Editing a nanobody against a Chryseobacterium protein annotated as eIF5

The target was a protein from an unclassified Chryseobacterium, annotated as eukaryotic translation initiation factor 5, and the sequence may cover only one domain. The site was a mostly helical surface formed largely by stretches near the two ends of the chain.

Target: MSHSYLKKSQNTYDSGDVLRSNNMFNSSIHCYYYTCMQAMNHVFHIKENLTDSQIRDLSKTSESHNNAINRLVKIIGLSSRNALTVDLMKLKEKRQLADYREFLLDDDDSIESKGLCDNVMVQLNKIL

Starting nanobody (VHH): QVQLQESGGGLVQAGGSLRLSCAASGRTISDYDMGWFRQAPGKEREFVATIRGYTGRTYYTDSVKGRFTISRDNAKNTVYLQMNSLKPDDTAVYYCAARKFFWGGVEEAEAYDYWGQGTQVTVSS

The predicted pose of the binder on its target:
């Protein structure tokens, strides 16, 4: 199923846009972050030949998102590493605020998160 | 490189129907987002419809919802725009557009990498 993770990623991205257009900004930010995580699973499947079971295992710990990001950085190479890491970490932080803090985030936060997601997806396109 | 060629435009009376085709060559477009945009004389190019590459989900501008249908035939590497209940306001050059990845808005012409030359649709009253 070489495209199943990208199909999920595209569906999640579109869900983020629907949520944002309905002023559900926290949920939209959640979706933009997981768009990236789902696309990263495709990279792991293709570039490291991981099975679906192995990819599920990557998500089993509280550190799993950092481990996935570090894994991706090793695959991509030095020339794109810093920009990708910065954008992913900013997006992760914003998703943590959206999911786990009492604050309601706003449209500017959602726009920024979408922009970070788009930048990450540009970098993933270079290796796909 | 993807090359896109539109066809199926022409003159039609209001209330009529046309089907536009966009044949792609150079690469398979099965996982590309494919869109139709149009430009009326003296106006800016505007979004009409998009079909997503991976999900197949479709998006339409409000003025064409319920009248136009975008579809894709991956075996023929071709995208279609079925236009029913045509109105004089639909008169424009219609452009096919493609992008491989889905970042950016579906309605934003700048987010599309490949463009056809356009086909004229003229709707008479």
């Amino acid at each position: 199923m070489s495209h199943s993770y990208l199909k999920k990623s595209q569906n999640t991205y579109d869900s983020g846009d629907v949520l944002r257009s309905n002023n559900m900004f926290n949920s939209s930010i959640h979706c933009y972050y997981y768009t990236c995580m789902q696309a990263m699973n495709h990279v792991f499947h293709i570039k490291e030949n991981l099975t679906d079971s192995q990819i599920r295992d990557l998500s089993k710990t509280s550190e799993s998102h950092n481990n996935a990001i570090n894994r991706l950085v090793k695959i991509i190479g030095l020339s794109s590493r810093n920009a990708l890491t910065v954008d992913l970490m900013k997006l992760k932080e914003k998703r943590q605020l959206a999911d786990y803090r009492e604050f309601l985030l706003d449209d500017d936060d959602s726009i920024e998160s979408k922009g970070l997601c788009d930048n990450v997806m540009v970098q993933l396109n270079k290796i796909l | 490189q993807v090359q896109l060629q539109e066809s199926g435009g022409g003159l039609v009376q209001a209330g009529g129907s046309l089907r536009l085709s966009c044949a792609a060559s150079g690469r398979t477009i099965s996982d590309y987002d494919m869109g139709w945009f149009r430009q009326a004389p003296g106006k800016e190019r505007e979004f009409v419809a998009t079909i997503r590459g991976y999900t197949g989900r479709t998006y339409y501008t409000d003025s064409v919802k319920g009248r136009f249908t975008i579809s894709r035939d991956n075996a023929k590497n071709t995208v279609y725009l079925q236009m029913n209940s045509l109105k004089p306001d639909d008169t424009a050059v219609y452009y096919c557009a493609a992008r491989k990845f889905f970042w950016g808005g579906v309605e934003e012409a700048e987010a599309y990498d490949y463009w056809g030359q356009g086909t004229q649709v003229t709707v008479s009253s």

Nobody measured binding here, so every structure and outcome below is a computed prediction. Numbering runs sequentially along each chain rather than by an antibody scheme, and all edits were in the binder.

At the start, the binder's CDR2 lay along the target between His3 and Asp14, while Asp33 of CDR1 hydrogen-bonded to target Gln10. CDR3 presented Phe101, Phe102 and Trp103 to the area around target Met121 and Asn125. Each variant was made from the best design so far, the working design, and compared with it.

1. With Tyr59 to Phe and Phe101 to Ala in the binder, predicted affinity held. The edits removed a hydrogen bond to target Asp14 and packing on target Asn125 and Leu128. New contacts may have compensated, including an Ala101 backbone hydrogen bond to Asn125 and a salt bridge from binder Arg57 to Asp14. The working design stayed unchanged.

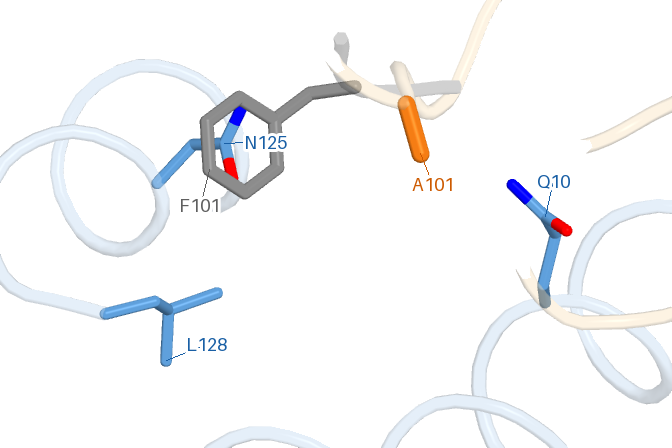
Phe101 to Ala near target Gln10, Asn125 and Leu128, with the old side chain gray, the new one orange and target residues blue. In every panel, a dashed line is a polar contact in that particular model; the description keeps to bonds found in a majority of the models.

2. Predicted binding after Arg57 to His and Phe102 to Ser was far worse than the working design's. Arg57 had hydrogen-bonded to target Asn11, and Phe102 had nestled among target Ser9, Gln10, Tyr13, Thr35 and Met121. Serine probably could not fill that space, but the variant had no reliable placement and neither edit was tested alone.

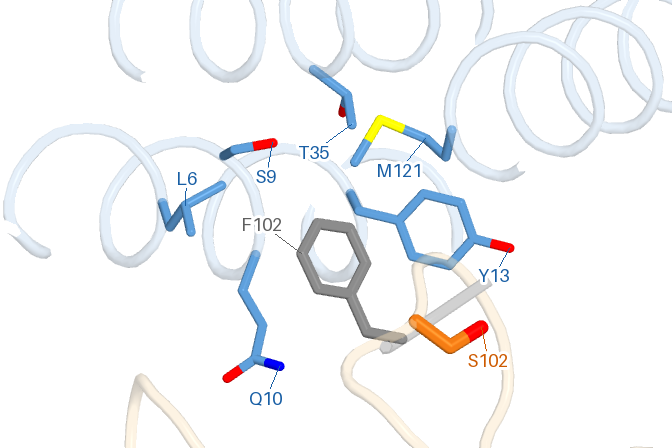
Phe102 to Ser, overlaid on the earlier pose, near target Gln10, Tyr13, Thr35 and Met121.

3. Under Asp31 to Tyr, Asp33 to Glu and Tyr59 to Phe, the modelled interface became weaker. In CDR1, Tyr31 gained packing on target His3, but the longer Glu33 lost the hydrogen bond to target Gln10. Phe59 again gave up the bond to target Asp14. The new packing apparently did not repay these polar losses.

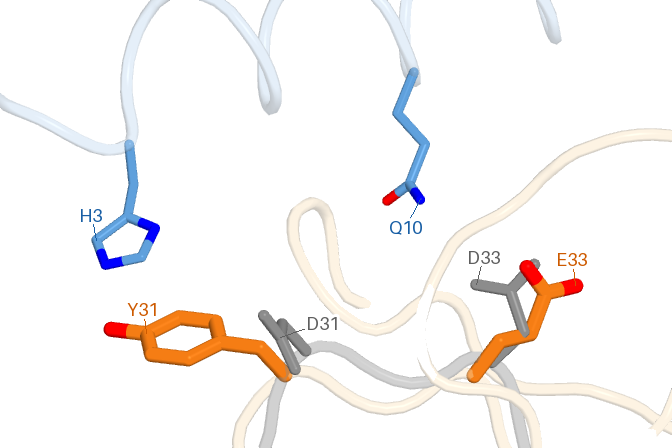
Asp31 to Tyr and Asp33 to Glu beside target His3 and Gln10.

4. The bottom line on Tyr54 to His and Phe102 to Val was much poorer predicted binding. Tyr54 had covered target His3, Leu6, Lys7 and Gln10, while Phe102 had reached target Tyr13 and Met121. Shrinking both plausibly loosened CDR2 and CDR3 together, though no trustworthy complex emerged to confirm it.

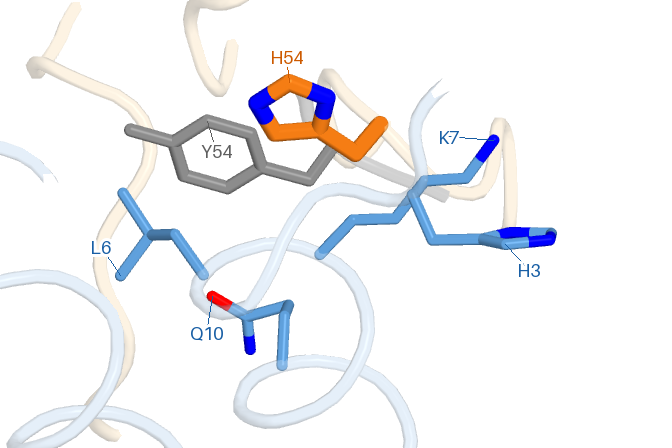
Tyr54 to His beside target His3, Leu6, Lys7 and Gln10.

5. For Thr55 to Val and Phe102 to Leu, the computed effect on binding was about neutral. Val55 still rested on target Gln10 but lacked threonine's hydroxyl bond, and Leu102 made only a backbone hydrogen bond to that residue. A new salt bridge from binder Arg57 to target Asp14 may have helped offset the lost packing. Neither edit was kept.

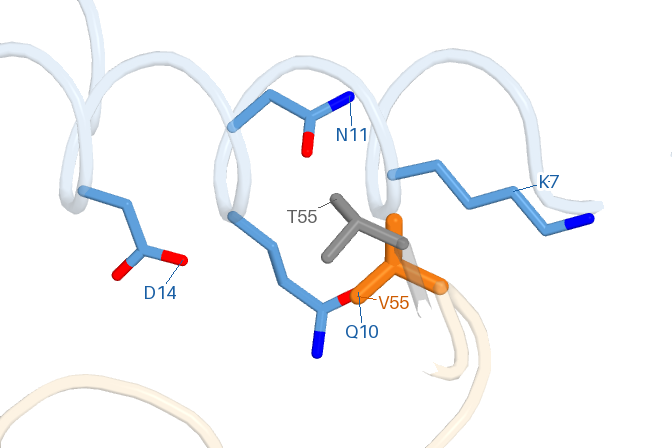
Thr55 to Val near target Lys7, Gln10, Asn11 and Asp14.

6. When Asp33 to Pro, Thr55 to Met and Gly104 to Arg went in, predicted affinity fell sharply. Asp33 and Thr55 had hydrogen-bonded to target Gln10, and the Gly104 backbone to target Tyr13. Lost polar groups or added bulk could have been responsible, but the binder's position was too uncertain to tell.

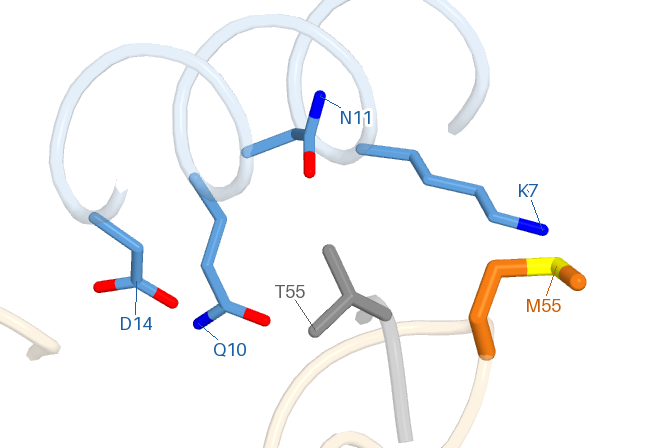
Thr55 to Met, overlaid on the earlier pose, near target Lys7, Gln10 and Asn11.

7. Binding after Arg57 to Tyr, Phe101 to Ala and Trp103 to Phe was predicted to be better than the working design's. The binder shifted, and Phe103 entered a largely hydrophobic pocket lined by target Leu6, Ala39, His42, Val43, Met121, Leu124 and Leu128. Trp103 had lain along the target helix from Asp118 to Asn125. Trimming Phe101, previously against Leu128, may have cleared the way. In CDR2, Tyr57 packed on target Asp14 and Tyr59 gained a hydrogen bond to target Asp17. All three edits were carried forward.

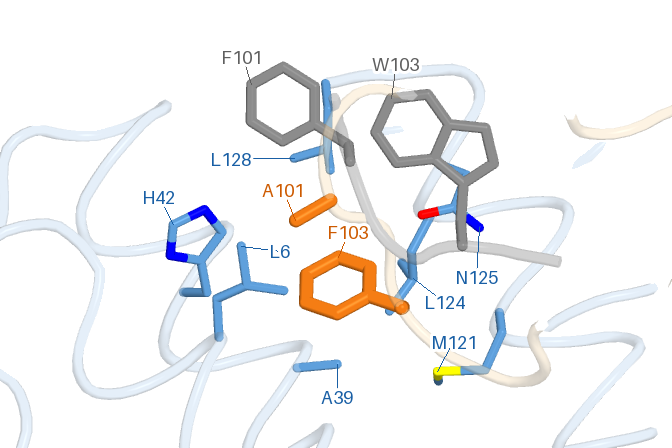
Trp103 to Phe and Phe101 to Ala, with the old binder overlaid on the new pose, near target Leu6, Ala39, Met121 and Leu128.

8. Under Tyr59 to Asn, Phe102 to Tyr and Phe103 to His, the predicted interface became far weaker, with no dependable docking. Histidine was probably too polar for the pocket Phe103 had filled. Asparagine may also have been too short to reproduce Tyr59's hydrogen bonds to target Asp14 and Asp17.

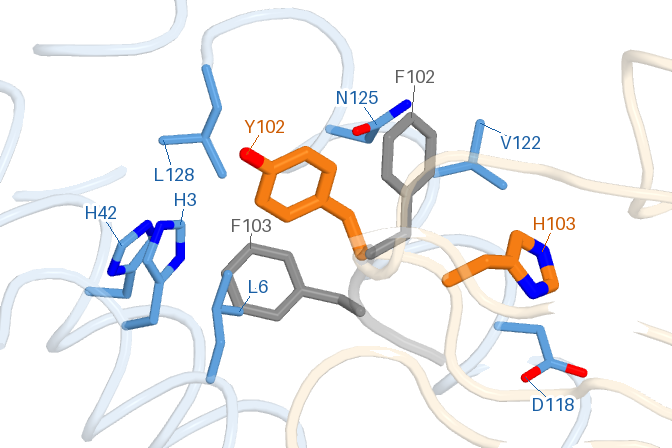
Phe103 to His and Phe102 to Tyr near target Leu6, His42, Asn125 and Leu128.

9. The net result of Tyr57 to Arg, Arg99 to Ile and Phe102 to Ala was poorer predicted binding. Arg57 only grazed target Asp14, while Ala102 kept a backbone bond to target Gln10 but lost packing on target Asn125. Position 99 made no consistent contact either way. Target Asp17 lost its bond to binder Tyr59 and sat near binder Glu107, a potentially repulsive pairing.

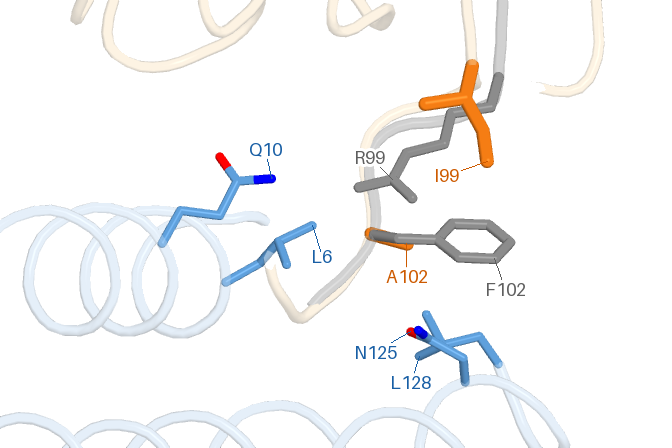
Phe102 to Ala and Arg99 to Ile, shown with target Leu6, Gln10, Asn125 and Leu128.

10. For Tyr54 to Lys, Tyr57 to Phe and Gly104 to Met, the computed effect on binding was strongly unfavorable. Tyr54 had hydrogen-bonded to target His3 and leaned on target Leu6 and Lys7, where another lysine might be repelled. Tyr57 had rested on target Asp14, and Gly104 had made little contact. With no credible bound structure, the cause remained open.

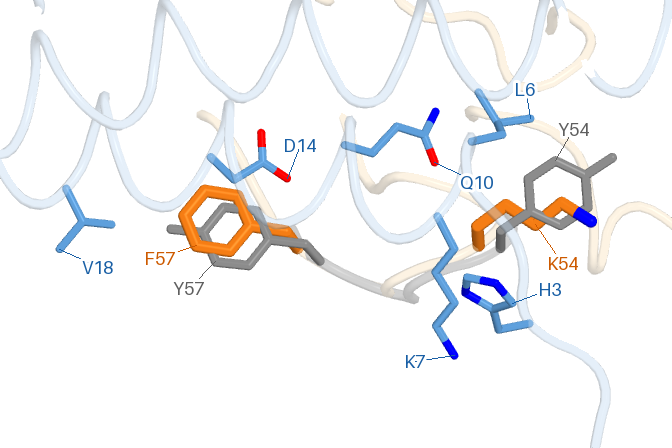
Tyr54 to Lys and Tyr57 to Phe near target His3, Leu6, Lys7 and Asp14.

11. With Tyr59 to Ile, Ala101 to Ser and Gly104 to Ala installed, predicted affinity dropped steeply, and the binder could not be placed reliably. Isoleucine had no hydroxyl to offer target Asp14 and Asp17. Positions 101 and 104 had only brushed the target, although editing them could have altered the loop's shape.

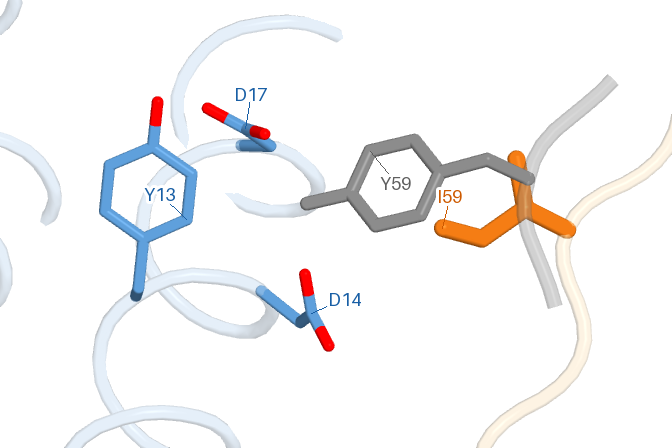
Tyr59 to Ile beside target Tyr13, Asp14 and Asp17.

12. Modelled binding after Phe102 to Ala and Phe103 to Glu was far worse than the working design's. The edits removed one ring from target Asn125 and another from the pocket. No convincing complex was found, but burying a carboxylate among the target's leucines would likely be costly.

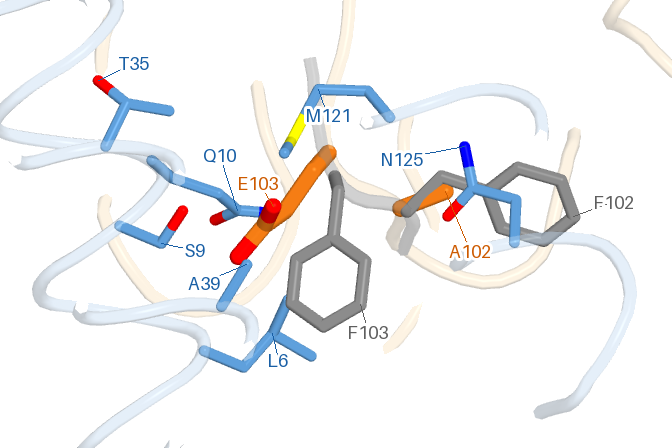
Phe103 to Glu and Phe102 to Ala, overlaid on the earlier pose, near target Leu6, Ala39, Met121 and Asn125.

13. Under Lys100 to Asp and Phe103 to Pro, the modelled interface became stronger. Asp100 hydrogen-bonded to target Asn125, whereas the lysine had lacked a steady partner. Pro103 covered less than the phenylalanine had, touching target Leu6, Ser9, Gln10 and Met121. However, binder Phe102 now packed on Leu6 and Met121, and binder Asp33 regained its bond to Gln10. Proline may have shaped the loop so its neighbor could approach the pocket. Both edits were kept.

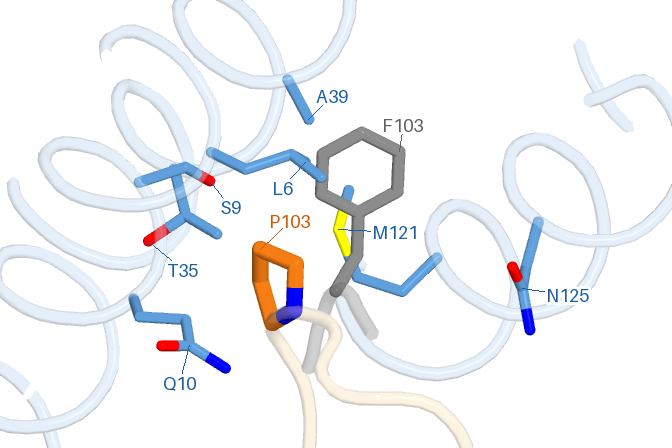
Phe103 to Pro near target Leu6, Ser9, Gln10 and Met121.

14. The bottom line on Tyr54 to Phe and Pro103 to Leu was poorer predicted binding. Phe54 retained its packing but lost the hydrogen bond to target His3. Leu103 reached into the pocket while binder Phe102 came off target Leu6 and Met121, suggesting that the two side chains competed for the same space.

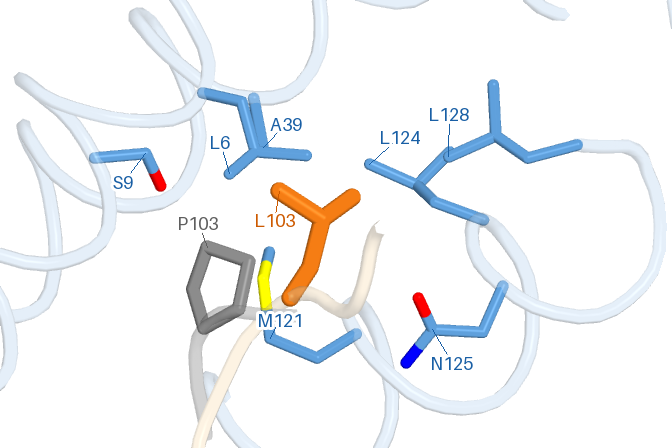
Pro103 to Leu among target Leu6, Ala39, Met121, Leu124 and Leu128.

15. For Arg52 to His, Pro103 to Tyr and Gly104 to Leu, the predicted effect on binding was strongly unfavorable. Histidine was unlikely to preserve Arg52's salt bridge to target Asp14, and two bulkier residues may have crowded CDR3 near target Met121. The bound arrangement was too uncertain to check either idea.

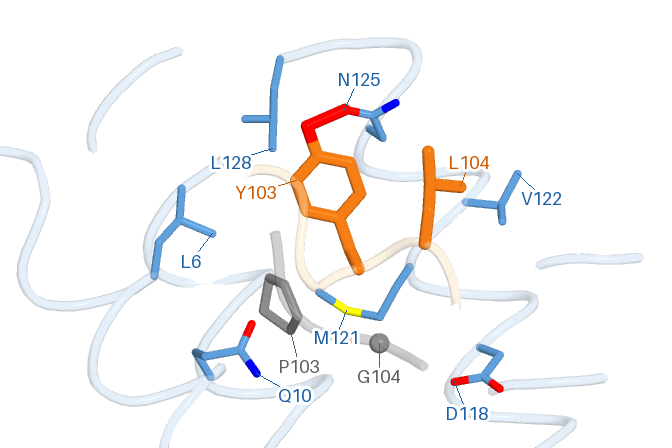
Pro103 to Tyr and Gly104 to Leu near target Leu6, Asp118, Met121 and Val122.

16. When Gly53 to Ser and Gly104 to Lys went into the binder, predicted affinity rose. Ser53 added a hydrogen bond to target Gln10, as did the backbones of binder Tyr54 and Thr55. Lys104 lay against target Asp118, Met121 and Val122, a surface glycine had scarcely reached. Its long chain and positive tip plausibly suited that hydrophobic and acidic patch, though no salt bridge appeared. Both edits were kept, and their contributions could not be separated.

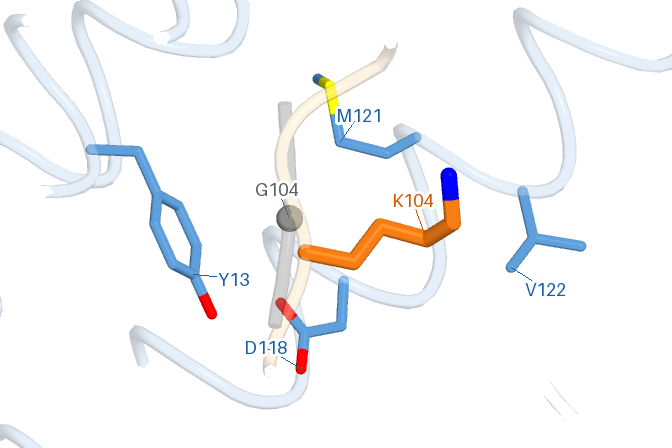
Gly104 to Lys beside target Tyr13, Asp118, Met121 and Val122.

Variant 16 was the best overall, with a confidently modelled interface and far better predicted binding than the start. Its net edits were Gly53 to Ser, Arg57 to Tyr, Lys100 to Asp, Phe101 to Ala, Trp103 to Pro and Gly104 to Lys.

Final design: QVQLQESGGGLVQAGGSLRLSCAASGRTISDYDMGWFRQAPGKEREFVATIRSYTGYTYYTDSVKGRFTISRDNAKNTVYLQMNSLKPDDTAVYYCAARDAFPKGVEEAEAYDYWGQGTQVTVSS

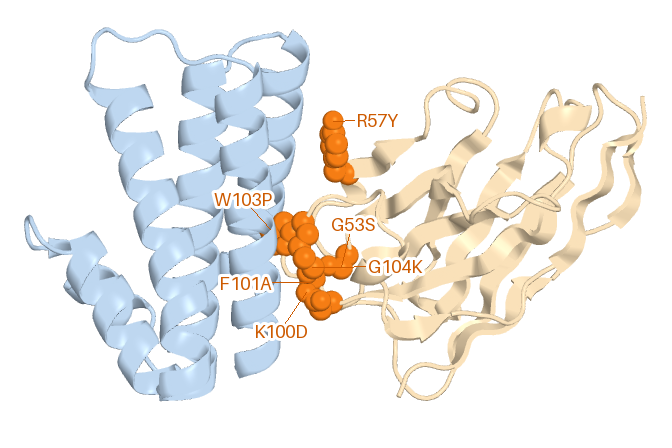
The final complex, with the target pale blue, the binder pale orange and side chains that differ from the start as orange spheres.

The predictions favored one hydrophobic ring in the target pocket around Leu6, Ala39, Val43, Met121 and Leu128. Binder Phe102 finally filled it, flanked by a small Ala101 and a compact Pro103. Nearby, binder Asp100 hydrogen-bonded to target Asn125 and binder Lys104 covered the adjoining helix.

They also favored hydrogen bonds to target Gln10 from binder Asp33, Ser53 and the loop backbones, with binder Tyr54 spread over target His3, Leu6 and Lys7. Target Asp14 was best served by a salt bridge from binder Arg52, packing from binder Tyr57 and the hydroxyl of binder Tyr59, which also reached target Asp17.

The predictions disfavored variants with polar or charged replacements for the pocket ring, a bulky competitor beside it, or loss of the ring at binder position 54 or 59. All of those edits came in combinations, so these lessons are inferences. Binder position 104 showed why that matters: Arg, Met, Ala and Leu each appeared in a variant predicted to be far worse, yet Lys was part of the best.